The target is an AlpA family phage regulatory protein from Acinetobacter.

Target sequence: MSPQDPNIYKRLLERDYWRICQLATTAEHKERIYKTSKGLERRIKARPPSVGILPLGRSTIYDLVRKGEMPAPVRLSERVSAWRTADLIEWLESKQ

Starting minibinder: GFNEWEEELERLFRELMSEIIQIVRDFRNDMNDAESPREARRLFREAMEMLSGYRFYMLYRDRDILYGFMRYMRNLANYTIRRLQ

Co-folded model of the target and the binder:
């Protein structure tokens, strides 16, 4: 896991809610083009990096929530869930 | 709040699995046609490199599937190298 930003609490206070795309960090997955022995060309599409406030990927965050090791998000609408900043701060402080 | 979250993960999972399976199929076919131990080692190394990044996108249980494919590829490569020596 990458080191966390030492000013993470200041950054967390910039919003009242954090969506998964704002929390999770994913590594770059570069485009890869390869040829098979029969000459077929295959393309694996790129997935750009996403640098969220946490050094954790989406799947890891989901697993932590399911295990009760990280606060669950709250439902802001039928299709939108987000984490309260206060819950995230409390969680991070419990890790220290 | 998990319905949209779970649907997003399911869609991503299907996309990732399709990509992984294609890589493994191409690897199997290419390994079956390999003509030297050097070629077999290259094929194995390249396929493993292509698969290595997918662990960042997968749930813990789905990582066992990925590791199973990697183990299969290692076993096939080892068998092929032995056959070609």
């Amino acid at each position: 896991m990458s080191p966390q930003d030492p000013n993470i609490y200041k950054r967390l206070l910039e919003r009242d809610y954090w969506r998964i795309c704002q929390l999770a960090t994913t590594a770059e997955h570069k485009e890869r083009i390869y040829k098979t022995s029969k000459g077929l060309e295959r393309r694996i599409k790129a997935r750009p990096p996403s640098v969220g406030i946490l050094p954790l990927g989406r799947s890891t965050i989901y697993d932590l929530v399911r295990k009760g090791e990280m606060p669950a998000p709250v439902r802001l609408s039928e299709r939108v869930s987000a984490w309260r900043t206060a819950d995230l701060i409390e969680w991070l402080e419990s890790k220290q | 709040g998990f319905n949209e979250w779970e649907e997003e993960l399911e869609r991503l999972f299907r996309e990732l699995m399709s990509e992984i399976i294609q890589i493994v199929r191409d690897f199997r076919n290419d390994m079956n046609d390999a003509e030297s131990p050097r070629e077999a080692r290259r094929l194995f190394r390249e396929a493993m490199e292509m698969l290595s990044g997918y662990r960042f996108y997968m749930l813990y249980r789905d990582r066992d599937i990925l590791y199973g494919f990697m183990r299969y590829m290692r076993n096939l490569a080892n068998y092929t190298i032995r056959r070609l020596q």

All structures and outcomes here are computed predictions, untested by experiment.

## Design 1

In silico, mutating binder glutamate 15 to tryptophan and methionine 58 to glutamine lowered affinity. Neither this variant nor the start docked reliably, so contacts offered no explanation.

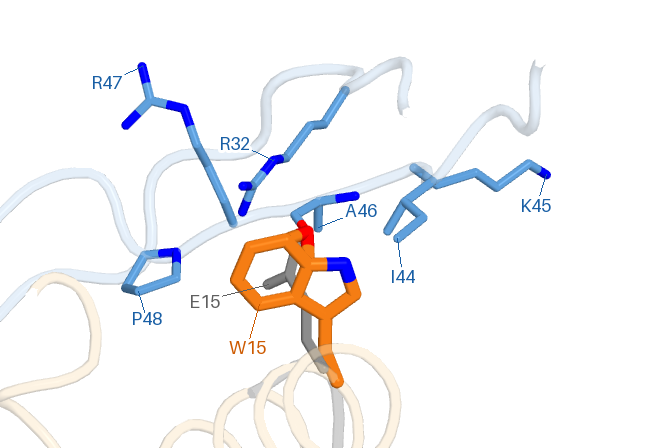
Glutamate 15 to tryptophan near target Ile44 and Arg47, old binder overlaid on the new pose (old side chain gray, new orange, target blue). Only one of the repeated predictions is pictured each time, with dashes for its possible hydrogen bonds; the discussion ignores those that don't recur across predictions.

## Design 2

With phenylalanine 56 to aspartate, the binder was expected to bind more tightly, and it became the running best. A defined pose emerged, with Asp56 on the binder's second helix grazing target Ser59. An acid plausibly suited this arginine-rich surface.

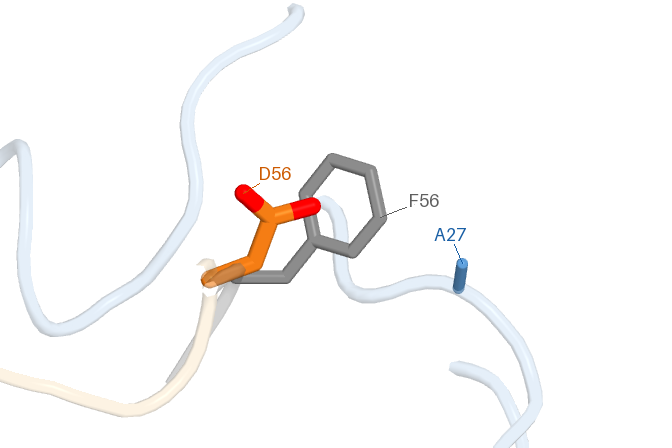
Phenylalanine 56 to aspartate, with target Ala27.

## Design 3

The variant carrying glutamine 22 to arginine and glutamate 49 to glutamine was a weaker predicted binder than the running best. Gln22 had rested against target Arg42, and Glu49 had paired with target Arg32. Docking became uncertain, perhaps because both mutations made the binder more positive.

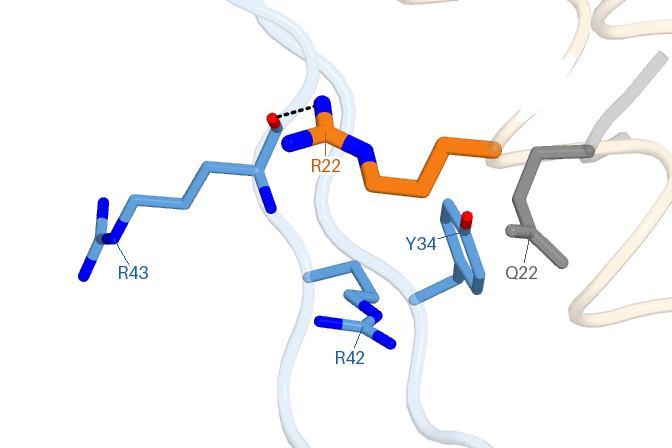
Glutamine 22 to arginine, with target Tyr34, Arg42 and Arg43.

## Design 4

In silico, glutamate 8 to tryptophan with glutamine 22 to glutamate lowered affinity sharply and left no reliable pose. Losing Glu8's salt bridge to target Arg58 may have outweighed any benefit from an acid near target Arg42.

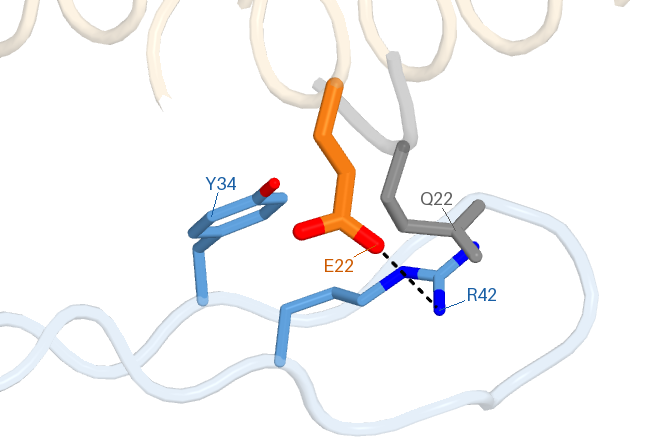
Glutamine 22 to glutamate, with target Tyr34 and Arg42.

## Design 5

With tryptophan 5 to isoleucine and aspartate 26 to tryptophan, weaker binding was expected. Trp5 had covered a hydrophobic target patch including Ile61, Tyr62 and Trp83. Asp26 had hydrogen-bonded to target Tyr34 and paired with target Arg42. Either loss could explain why the pose became uncertain.

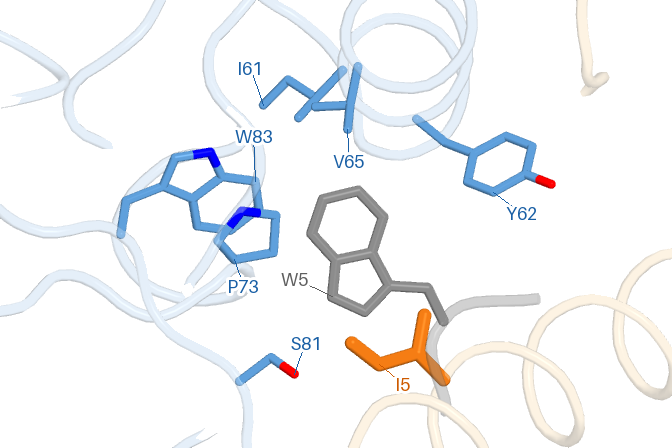
Tryptophan 5 to isoleucine, overlaid on the earlier pose, with target Ile61, Tyr62 and Trp83.

## Design 6

The variant with leucine 9 to aspartate and arginine 61 to phenylalanine was a far stronger predicted binder, and both mutations were kept. Leu9 had leaned on target Tyr62, whereas Asp9 formed a salt bridge with target Arg19. In the binder's loop, Arg61 had faced the like charge of target Arg66, while neutral Phe61 brushed target Arg75.

The pose shifted too, moving Trp5 onto target Arg19 and Val80. Better charge matching probably helped, though this comparison isolated neither mutation.

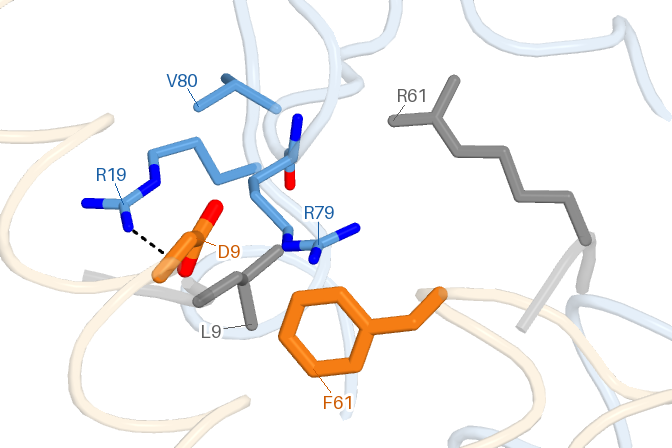
Leucine 9 to aspartate and arginine 61 to phenylalanine, old binder overlaid on the new pose, with target Arg19, Arg79 and Val80.

## Design 7

In silico, isoleucine 23 to valine with aspartate 56 to serine left affinity about the same, and neither was kept. The shorter valine retained target Tyr34 but lost Ile44. Ser56 traded a hydrogen bond to target Ser59 for packing against Arg58. New contacts, including a salt bridge from binder Arg55 to target Asp63, may have compensated.

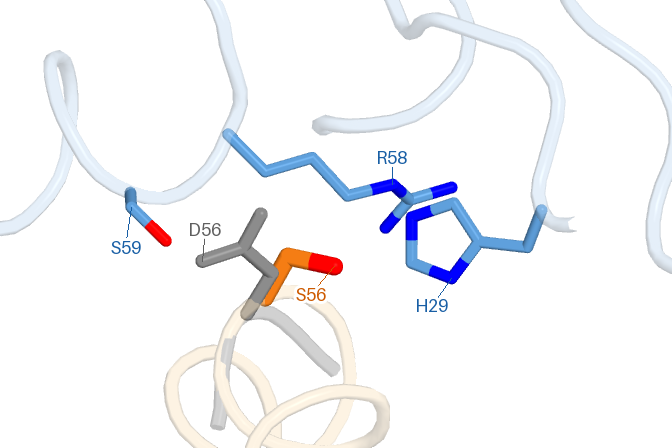
Aspartate 56 to serine, with target His29, Arg58 and Ser59.

## Design 8

With aspartate 30 to asparagine, the binder was expected to bind less tightly. Both side chains lay against target Thr36 and hydrogen-bonded to target Ser37, so the contacts did not explain the drop. The lost negative charge may have mattered.

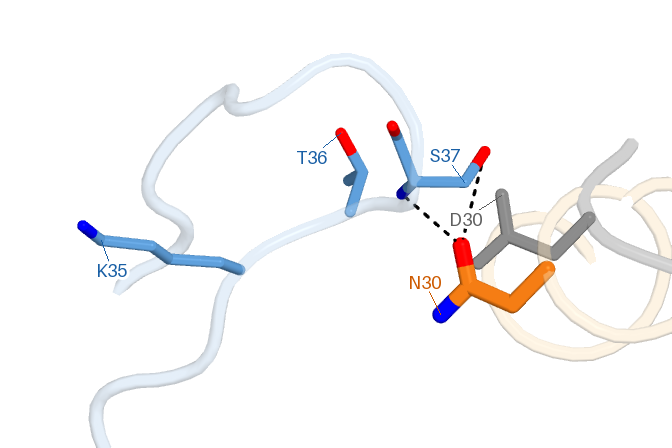
Aspartate 30 to asparagine, with target Lys35, Thr36 and Ser37.

## Design 9

The variant with methionine 50 to tyrosine and tyrosine 57 to glutamate was a far weaker predicted binder, lacking a dependable pose. Met50 had nestled against target Arg32, Tyr34 and Ile44, and Tyr57 against target His29 and Arg47. A rigid ring may have fitted poorly at 50, or glutamate may have failed to replace the aromatic packing at 57.

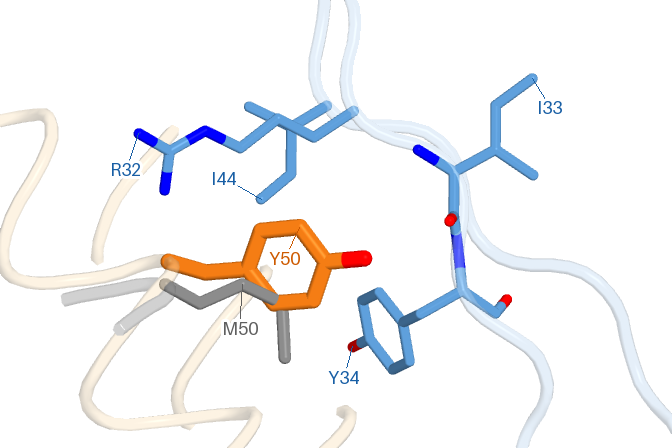
Methionine 50 to tyrosine, with target Arg32, Tyr34 and Ile44.

## Design 10

In silico, aspartate 9 to leucine with glutamate 49 to alanine greatly lowered affinity, and docking became unreliable. Asp9 had paired with target Arg19, while Glu49 only skimmed target Arg32. That made position 9 the likelier cause, although both acids went together.

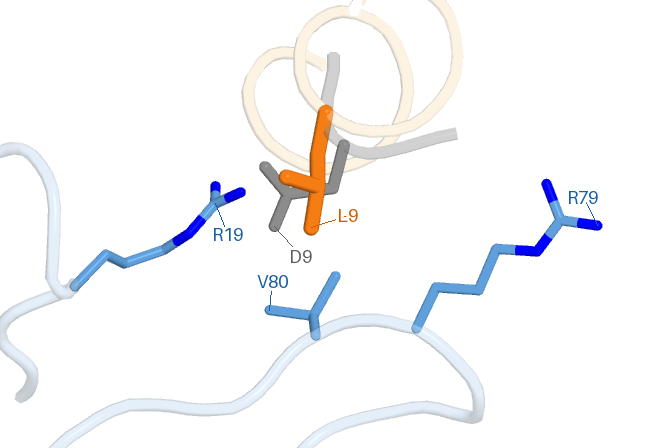
Aspartate 9 to leucine, with target Arg19, Arg79 and Val80.

## Design 11

With tryptophan 5 to aspartate and aspartate 56 to glutamate, tighter binding was expected, making this the running best. Position 5 gave up packing against target Tyr17, Leu76 and Val80 for a salt bridge to target Arg19. The longer Glu56 hydrogen-bonded to target His29 instead of Ser59 and lay against target Arg58. Either mutation could have supplied the gain.

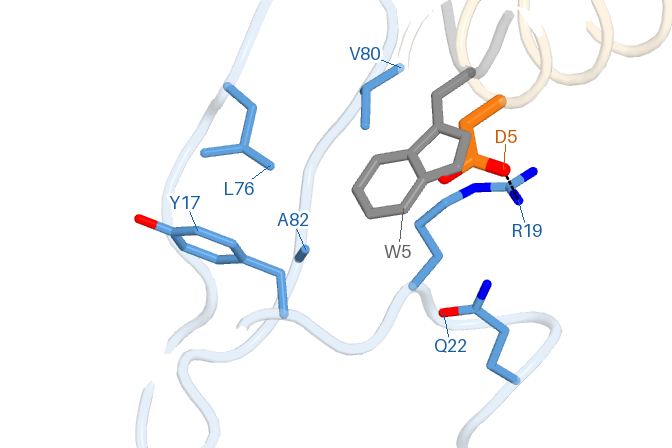
Tryptophan 5 to aspartate, with target Tyr17, Arg19, Leu76 and Val80.

## Design 12

The aspartate 5 to asparagine variant was a weaker predicted binder than the running best. The salt bridge to target Arg19 became a hydrogen bond, and binder Glu10 lost its bridge to target Arg79. Since these side chains are similar in shape, charge probably mattered in this arrangement.

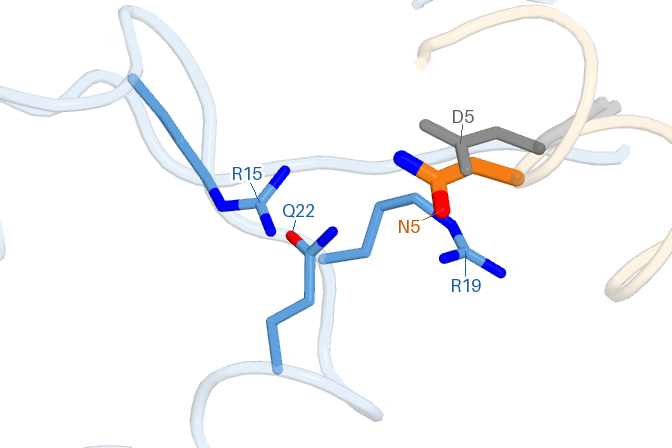
Aspartate 5 to asparagine, with target Arg15, Arg19 and Gln22.

## Design 13

In silico, aspartate 9 to asparagine with leucine 59 to tyrosine cut affinity steeply. Asn9 lost the salt bridge to target Arg19, while loop residue 59 touched target Tyr62 either way. This again pointed to Asp9, though binder Glu56 also let go of target His29.

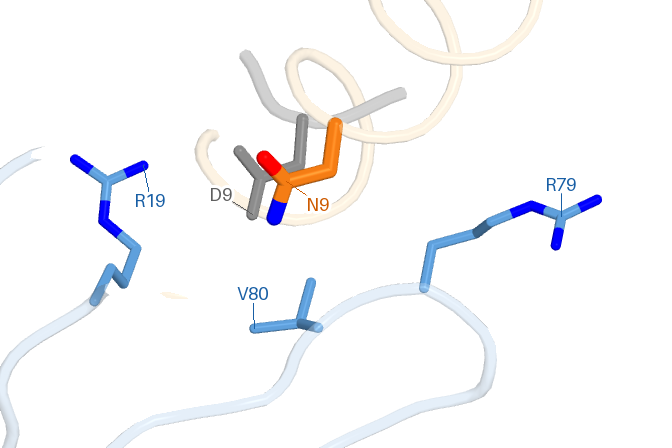
Aspartate 9 to asparagine, with target Arg19, Arg79 and Val80.

## Design 14

With aspartate 5 to glutamate and glutamate 56 to glutamine, much weaker binding was expected. Glu5 still touched target Arg19 but formed no salt bridge, suggesting that reach mattered as well as charge. Neutral Gln56 stayed against target Arg58 but lost the hydrogen bond to target His29. The two effects could not be separated.

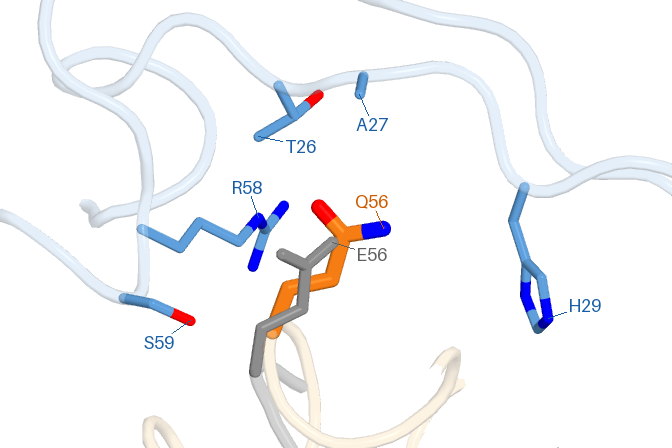
Glutamate 56 to glutamine, with target His29, Arg58 and Ser59.

## Design 15

The variant with aspartate 5 to glutamine and leucine 16 to serine was a stronger predicted binder and became the running best. Leu16 had only grazed target Arg47, whereas the small, polar Ser16 hydrogen-bonded to it. Gln5 left target Arg19 for a light touch on Gln22, and binder Asp9 switched its salt bridge from target Arg19 to Arg58. The new bond and rearranged contacts may have outweighed losing the acid at 5.

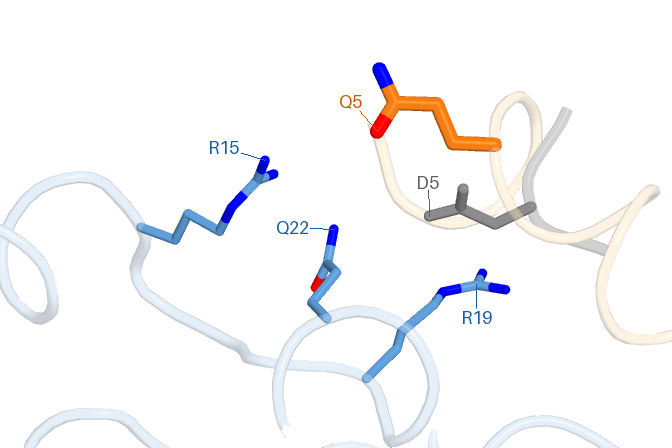
Aspartate 5 to glutamine, with target Arg15, Arg19 and Gln22.

## Design 16

In silico, tyrosine 54 to phenylalanine with glutamate 56 to aspartate left affinity essentially unchanged, so the running best stood. Phe54 settled against target Ile44, which tyrosine had only brushed. Asp56 kept the hydrogen bonds to target Arg58 and Ser59 but no longer reached Thr26 or Gly57. Gain and loss may have cancelled.

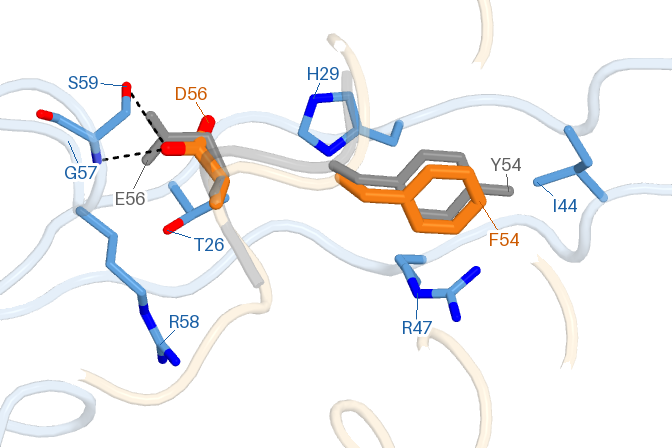
Glutamate 56 to aspartate and tyrosine 54 to phenylalanine, with target Thr26, Ile44, Arg58 and Ser59.

## Design 17

With aspartate 30 to serine and tyrosine 57 to arginine, the binder was expected to bind far less tightly. Ser30 lost the hydrogen bond to the backbone of target Ser37. Arg57 gave up contact with target His29 and put a positive charge beside target Arg47. Both plausibly hurt.

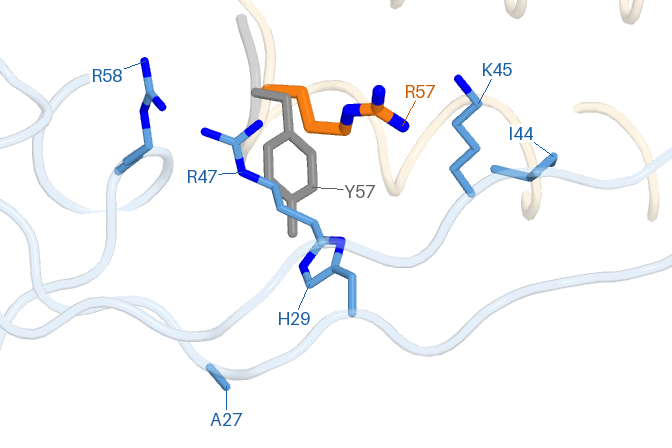
Tyrosine 57 to arginine, with target His29 and Arg47.

## Design 18

The variant with phenylalanine 2 to isoleucine and isoleucine 23 to glutamate was a far weaker predicted binder, with no trustworthy pose. Phe2 had rested on target Arg19, and Ile23 on target Tyr34 and Ile44. Forcing a charge against that hydrophobic pair was probably costly, though losing the ring may have contributed.

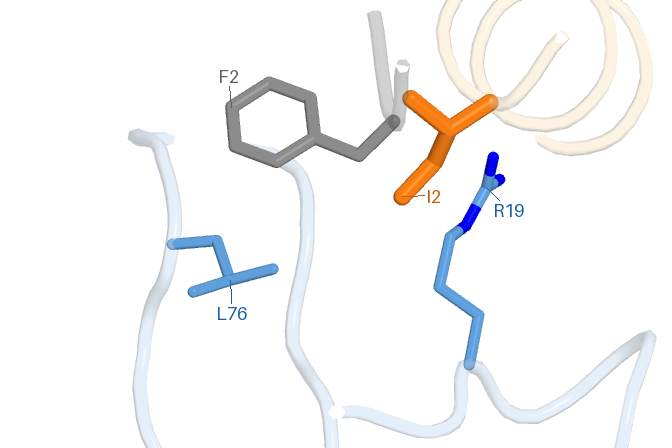
Phenylalanine 2 to isoleucine, with target Arg19 and Leu76.

## What the predictions favored

Design 15 was the best overall, with far stronger predicted binding than the start and a confidently modelled interface. It carried tryptophan 5 to glutamine, leucine 9 to aspartate, leucine 16 to serine, phenylalanine 56 to glutamate and arginine 61 to phenylalanine.

Final sequence: GFNEQEEEDERLFRESMSEIIQIVRDFRNDMNDAESPREARRLFREAMEMLSGYREYMLYFDRDILYGFMRYMRNLANYTIRRLQ

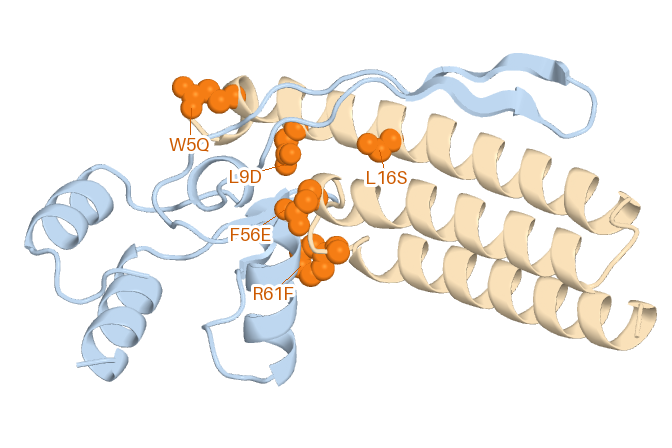
The final complex, target pale blue and binder pale orange, with side chains that differ from the start as orange spheres.

The predictions favored acids facing the target's basic residues: binder Asp9, Glu19, Asp26, Asp33, Glu49 and Asp64 paired with target Arg58, Arg47, Arg42, Lys38, Arg32 and Arg66, respectively. They also favored aspartate at binder position 30 and a polar residue at 56, where the final glutamate hydrogen-bonded to target Arg58 and Ser59. Ser16 appeared to suit target Arg47, although it was never tested alone.

Nonpolar and aromatic packing carried much of the rest, with binder Ile23 and Met50 against target Tyr34 and Ile44, Tyr57 against target His29 and Arg47, and loop residues Tyr60 and Phe61 against target Tyr62 and Arg75, respectively.

Mostly on the evidence of paired mutations, the predictions argued against putting arginine beside target arginines, neutralizing binder Asp9 or Asp30, and replacing the packing residues at 23 or 57 with charged ones, even acids.